Designing a minibinder against a YebG family protein

The target is a YebG family protein from Gammaproteobacteria: MAVEVVYRSSRDLERLFMDKAEADRHDKMLELAEYLADVLQKAVPSLTEQQVEEAGIYMAKNRDVFARAFKSQPDALSELINAPAEPVEKVEATEPDEAPAKPAKAAKAPK

We start from this 80-residue minibinder: GPEYYPPGVITLLAFTIENRQGRPLEFLFNLDNRRGALVREEGNEYFESLDEFLAAMRRQDVSEDDVAEFRAHVLRRLAQ

Modelled complex:
Amino acid sequence: MAVEVVYRSSRDLERLFMDKAEADRHDKMLELAEYLADVLQKAVPSLTEQQVEEAGIYMAKNRDVFARAFKSQPDALSELINAPAEPVEKVEATEPDEAPAKPAKAAKAPK
Amino acid sequence: GPEYYPPGVITLLAFTIENRQGRPLEFLFNLDNRRGALVREEGNEYFESLDEFLAAMRRQDVSEDDVAEFRAHVLRRLAQ
């Protein structure tokens, strides 16, 4: 019997990782994104929930660039402005109650 | 319950196994809260304890050798 150990962020029930450190990094990125979304919603009350969520995730994914910009290098943000637009991964998270588990990648039949 | 094994990251045991009739079954077991699932296209069946999980394996006609092997694996992981 081949049992695999996989890891998941409690904040993202659909994404599995084979490395615990990667799951932890993803979880911490999502935690940061949640706080950023809350800050943005307070700062700009007219933003929709979807807009603050997407902006928060974008900033959290690029947190190292933003950290350099906030600390001493505002022009570090030009790296993001000049980068090619990447397709937004569409997440259809309509089933939060199916915890604990989405099947691990290795446990699921390939499609 | 066991809400704090490690905060924010959930550890799952994932496996596919053939029962005695040759049917492939997909299982997931959460080491942090000891809940589990039988994964199916029509919807997952969930279990709230190791004992319920092992009972579900037996109901699916998983061999007793395989049930015992999995139980031993879980107990080893929980002792770490």

The site lies near the target's N-terminus. The binder's first strand pairs with a target strand, with backbone hydrogen bonds from binder I10, L12 and A14 to target R8, V6 and E4, respectively. At one end of this pairing, binder V9 nestles against target Y7, A23 and D24. Toward the other, the binder's second helix covers target M1, V3 and V5.

All the structures and binding effects here are computed, and none is measured. Each round makes a change to the best binder so far, which we call the template, and is judged against it.

Round 1. We begin with G8→N, in the loop before the binder's first strand, and predicted binding stays about the same. Glycine and asparagine both form a backbone hydrogen bond with target S10. That bond needs no side chain, which may be why either serves. The template keeps G8.

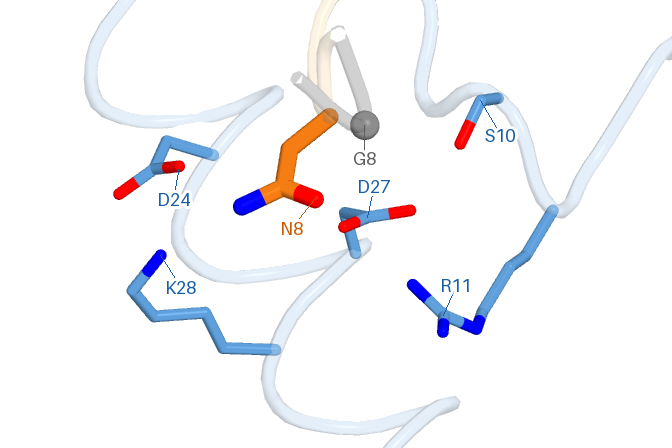
Binder G8→N, with the old residue in gray, the new in orange, and target S10, R11, D24, D27 and K28 in blue. Each close-up shows one of several predicted models, with close polar atoms joined by dashes; the text follows the consensus of the predictions, so the two can differ.

Round 2. N30→L, on the second strand, leaves the design about as likely to bind, by the model. Neither the amide nor the hydrophobic leucine holds a steady contact with the target. The binder shifts and its Y5 comes to rest on target L13, to no evident benefit, so N30 stays.

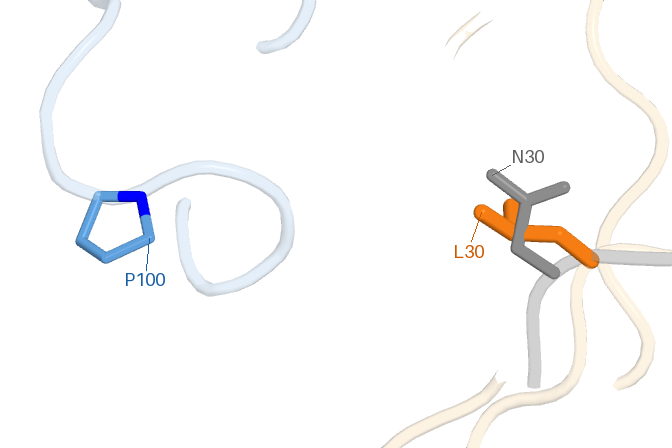
Binder N30→L, shown with target P100.

Round 3. V39→W, in a binder loop, has little predicted effect on the complex. Valine has no regular partner, whereas the large tryptophan ring lies against target K102 and K105. These lysines belong to a tail whose sequence looks flexible, so touching them may be worth little. We keep V39.

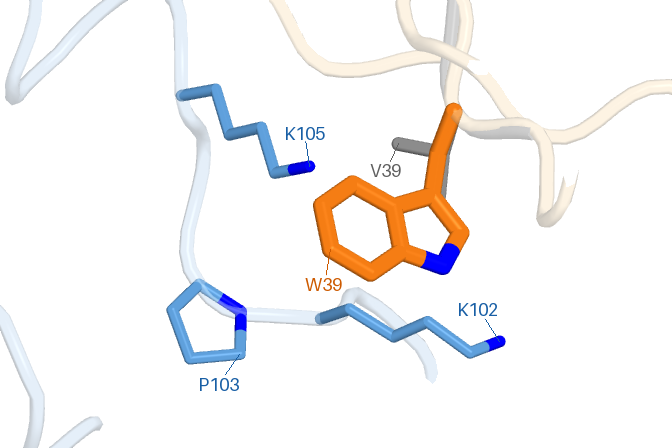
Binder V39→W with target K102, P103 and K105, the old binder laid onto the new pose.

Round 4. V9→N, on the first strand, is predicted to destabilize the complex severely. Valine fits against target Y7, A23 and D24, but with asparagine the model finds no convincing placement for the binder. Probably this template depends on nonpolar packing here, which a polar amide replaces poorly. The change is dropped.

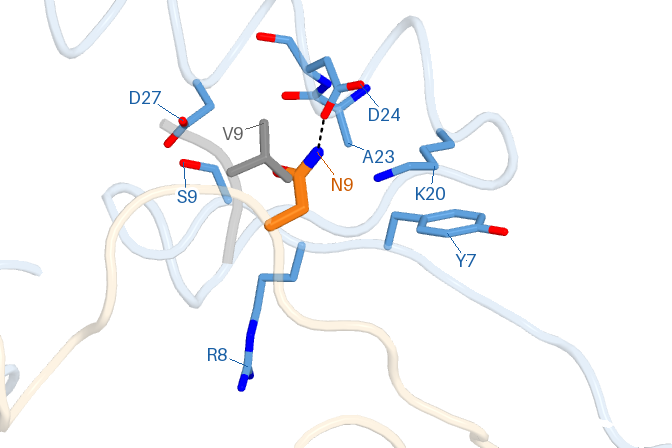
Binder V9→N among target residues including Y7, K20, A23 and D24.

Round 5. With L13→K, further along that strand, the design is far less likely to bind, by the model. Leucine rests on target V3, while the lysine variant yields no reliable bound structure. A plausible reason is the cost of pulling a charged group out of water and onto a hydrophobic surface. Binder L13 stays.

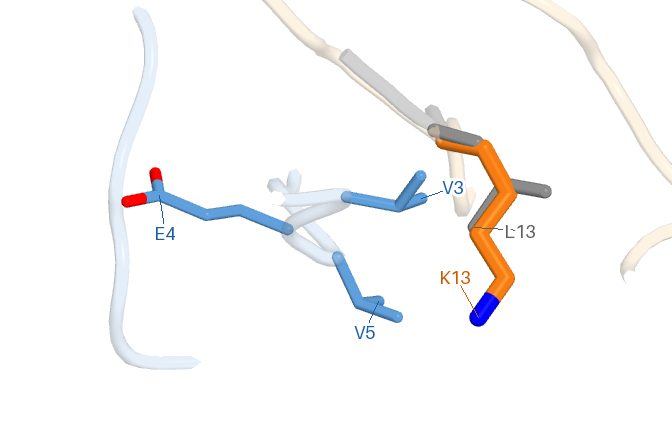
Binder L13→K beside target V3, E4 and V5.

Round 6. Next door, A14→R is predicted to stabilize the complex. Arginine preserves alanine's backbone hydrogen bond with target E4 and its packing on V6, then adds packing and a salt bridge with E4. The pose adjusts, and binder T16 gains a backbone hydrogen bond with target A2. Both the charge pairing and the longer strand pairing probably help. This variant becomes the template.

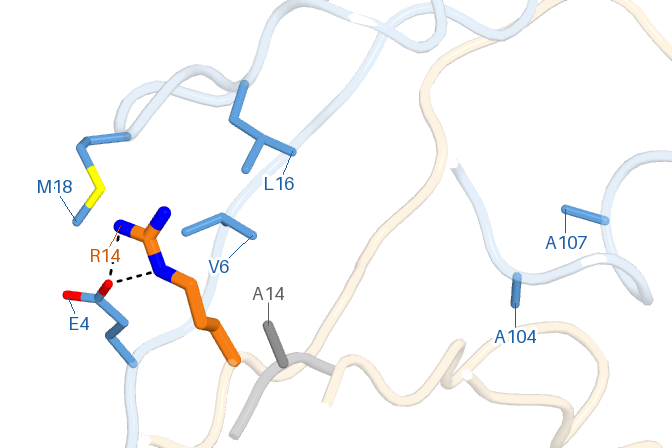
Binder A14→R with target residues including E4, V6, L16 and M18.

Round 7. V9→K makes the new template much less likely to bind, by the model. Where valine sits against target Y7, A23 and D24, lysine gives no trustworthy pose to inspect. Target D24 and D27 might look like an invitation to a positive charge, but the spot seems to suit a compact, uncharged side chain better. We keep valine.

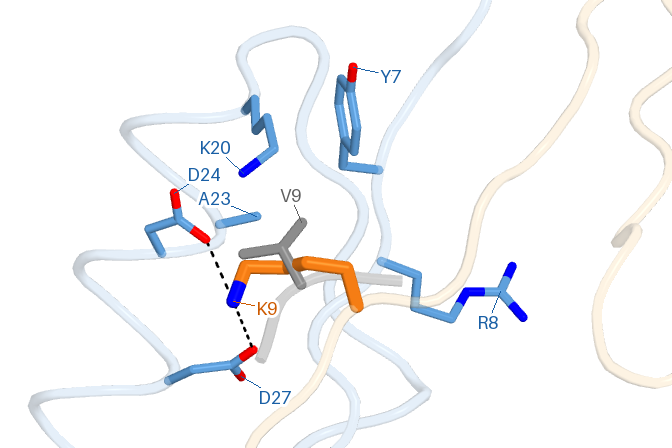
Binder V9→K with target Y7, R8, K20, A23, D24 and D27.

Round 8. E48→D, in a loop, is predicted neither to stabilize nor to destabilize the complex. The change keeps the negative charge and shortens the side chain by one carbon. Although the pose moves, neither acid engages the target steadily, which fits the neutral result. E48 remains.

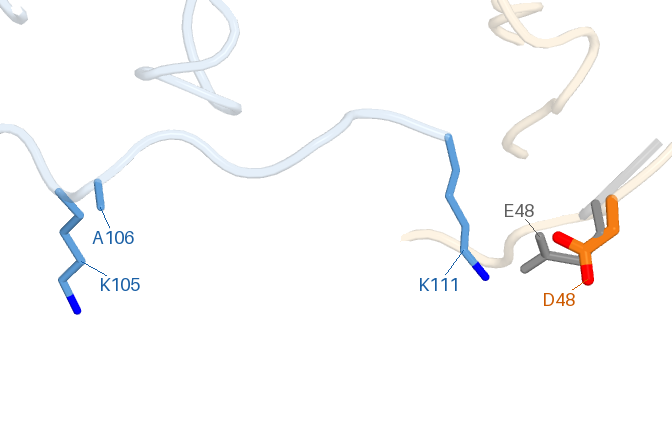
Binder E48→D, shown with target K105, A106 and K111.

Round 9. After Y5→F, in the binder's N-terminal loop, the modelled likelihood of binding is essentially unchanged. Tyrosine leans on K108 in the target's tail, and phenylalanine, lacking the hydroxyl, has no lasting contact. That tail contact apparently contributes little. The template keeps Y5.

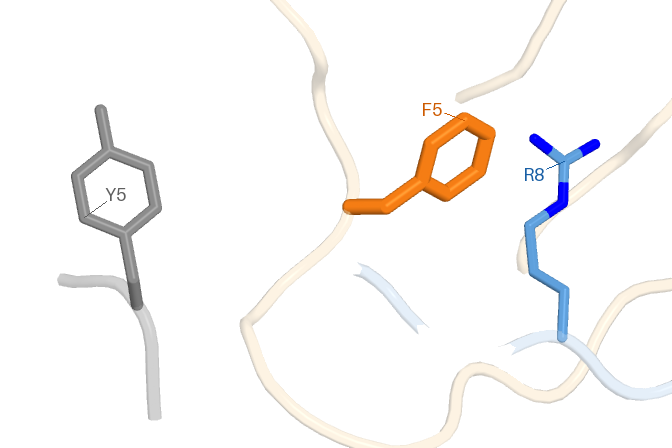
Binder Y5→F with target R8, the old binder superimposed on the new pose.

Round 10. Y5→W puts a larger ring at the same position, and the predicted stability of the complex holds level. The binder shifts, and tyrosine's contact with target K108 gives way to a glancing touch on target R8 and L13. None of the three aromatic residues seems to anchor this loop, and tyrosine stays.

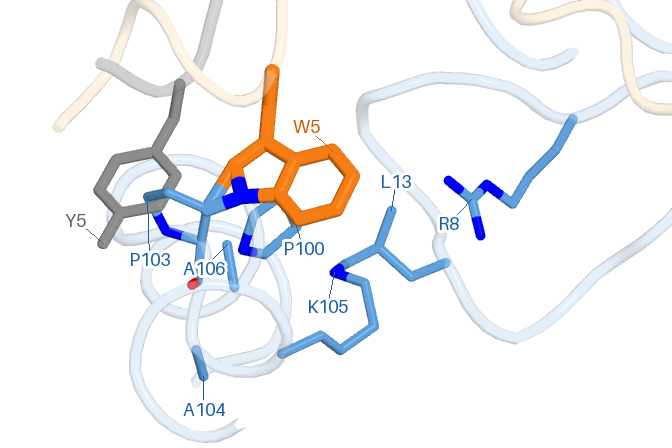
Binder Y5→W with target residues including R8, L13, P100 and P103.

Round 11. Back on the first strand, L12→V is predicted to destabilize the complex. Both residues hydrogen-bond through the backbone to target V6 and pack against it, so the contacts alone do not explain the loss. The pose does shift, and the shorter valine may fill the space less well. We retain leucine.

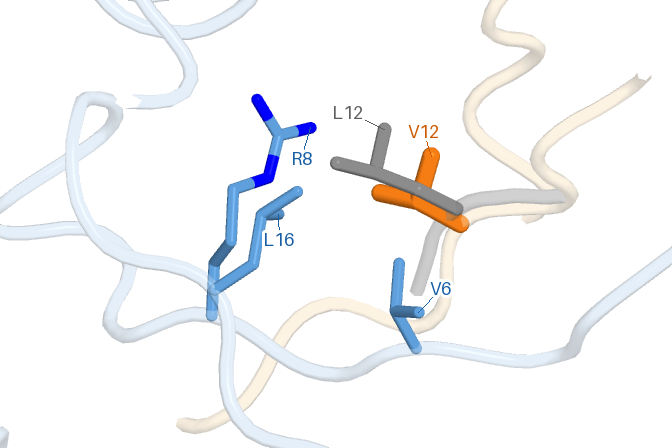
Binder L12→V beside target V6, R8 and L16.

Round 12. Going larger with L12→W leaves the design far less likely to bind, by the model. Leucine has its backbone bond and packing with target V6, but the tryptophan variant cannot be placed with confidence. Its bulk may crowd the paired strands. Taken with valine, this suggests a space that fits leucine's size and shape, and L12 stays.

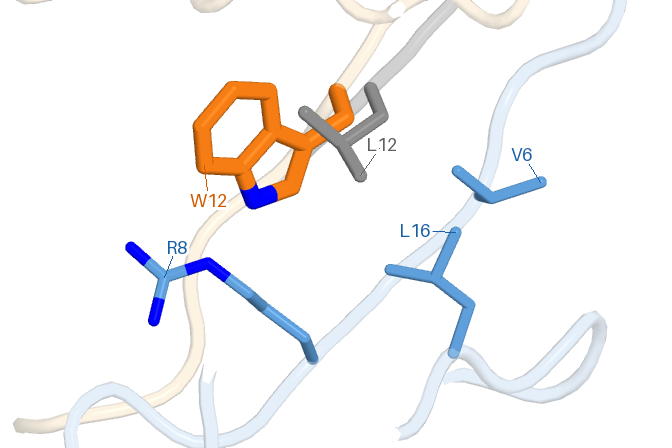
Binder L12→W beside target V6, R8 and L16.

Round 13. R77→L, on the second helix, makes no appreciable difference to predicted binding. In this template arginine only grazes target V5, and leucine, in a shifted pose, makes no consistent contact. A hydrophobic residue near a valine sounds attractive, but this one may be too short to reach. R77 is kept.

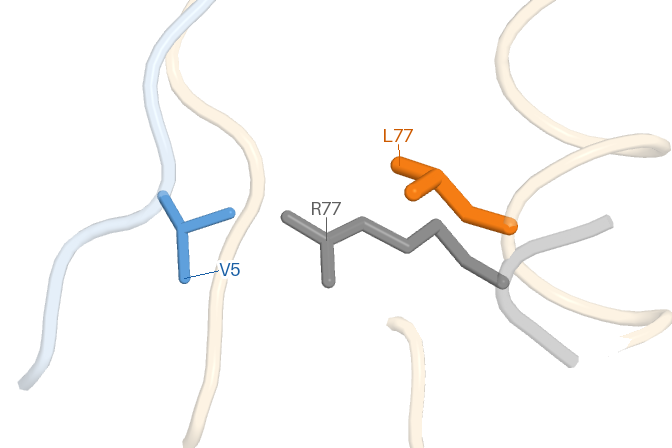
Binder R77→L, shown with target V5.

Round 14. A37→E, on the third strand, makes the design more likely to bind, by the model. Alanine has no steady partner, whereas glutamate forms a salt bridge with target R8 as the pose adjusts. The binder already holds the backbone of R8, and the gain plausibly comes from engaging its charged side chain too. E37 joins R14 in the template.

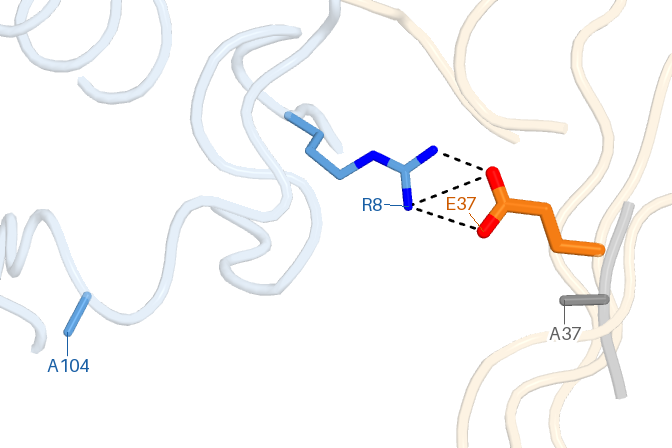
Binder A37→E with target R8 and A104.

Round 15. I10→H, on the first strand, is predicted to stabilize the complex. Like isoleucine, histidine bonds to the backbone of target R8 and packs against S10. The differences appear elsewhere: binder E3 and Y4 settle on target L13, binder V9 reaches target D27, and binder F15 loses target M1. The benefit may therefore be indirect, through better seating of this end of the interface. H10 is carried forward.

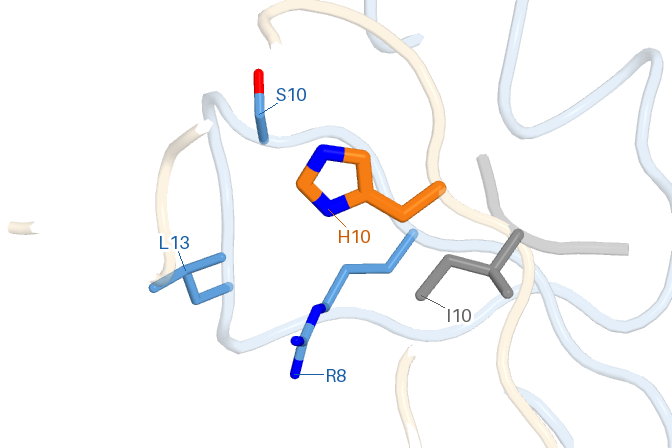
Binder I10→H beside target R8, S10 and L13.

Round 16. We return to V9→N on the current template, and the design is about as likely to bind, by the model. Asparagine gives up valine's packing on target Y7 and D27, keeps A23 and D24, and hydrogen-bonds to the backbone of target K20. Compare this with the severe loss in round 4. Perhaps R14, E37 and H10 now steady the binder enough for the amide to find a partner, though we cannot credit any one of them. V9 stays.

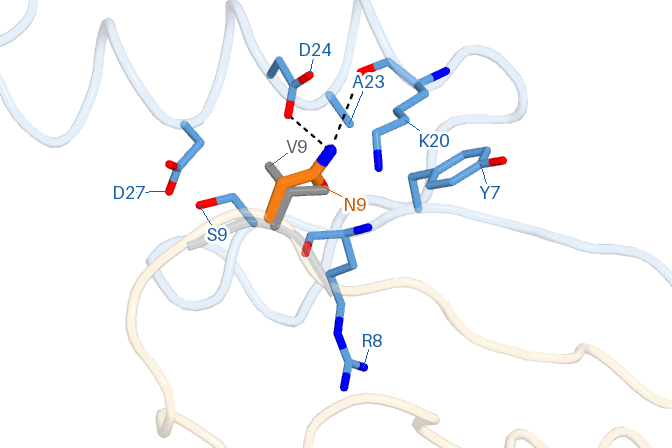
Binder V9→N with target residues including Y7, K20, A23, D24 and D27.

Round 17. F70→Y, on the second helix, leaves the predicted stability much as it is. Phenylalanine touches target M1 and V3, while tyrosine, with its added hydroxyl and a shifted pose, keeps only V3. An aromatic ring against V3 may be sufficient here. The template keeps F70.

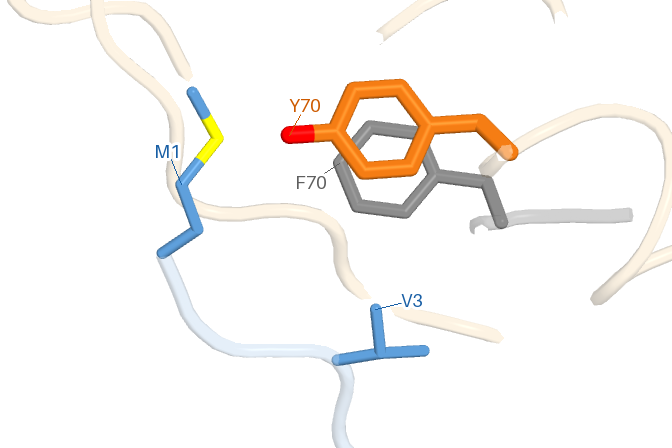
Binder F70→Y beside target M1 and V3.

The best design overall is the template from round 15, carrying I10→H/A14→R/A37→E. By the model, it is far more likely to bind than the starting design, and its interface is predicted with confidence.

Here is its sequence: GPEYYPPGVHTLLRFTIENRQGRPLEFLFNLDNRRGELVREEGNEYFESLDEFLAAMRRQDVSEDDVAEFRAHVLRRLAQ

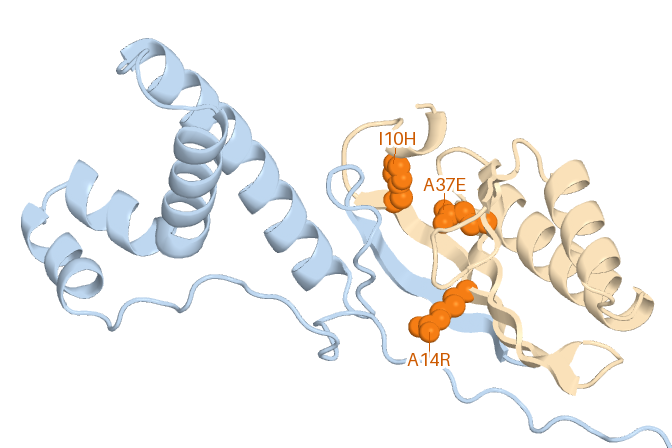
The whole final complex, with the target in pale blue, the binder in pale orange, and side chains that differ from the start as orange spheres.

So what does this target want? The predictions favor a binder that pairs along its N-terminal strand, with binder positions 8, 10, 12, 14 and 16 bonding to the backbones of target S10, R8, V6, E4 and A2. They favor opposite charges for that strand's charged side chains, binder R14 for target E4 and binder E37 for target R8. They also prefer histidine to isoleucine at binder position 10, beside target S10.

For packing, the predictions favor leucine at binder position 12, which ends up against target Y7 and R8, and a compact, uncharged residue at position 9, where valine is more dependable than asparagine. Binder F15, I17 and the second helix cover target M1 and V3, with either phenylalanine or tyrosine serving at position 70. Reaching for the target's tail brings no predicted gain. What to avoid in the binder, by the model, is lysine at position 9 or 13, and either shrinking position 12 to valine or enlarging it to tryptophan.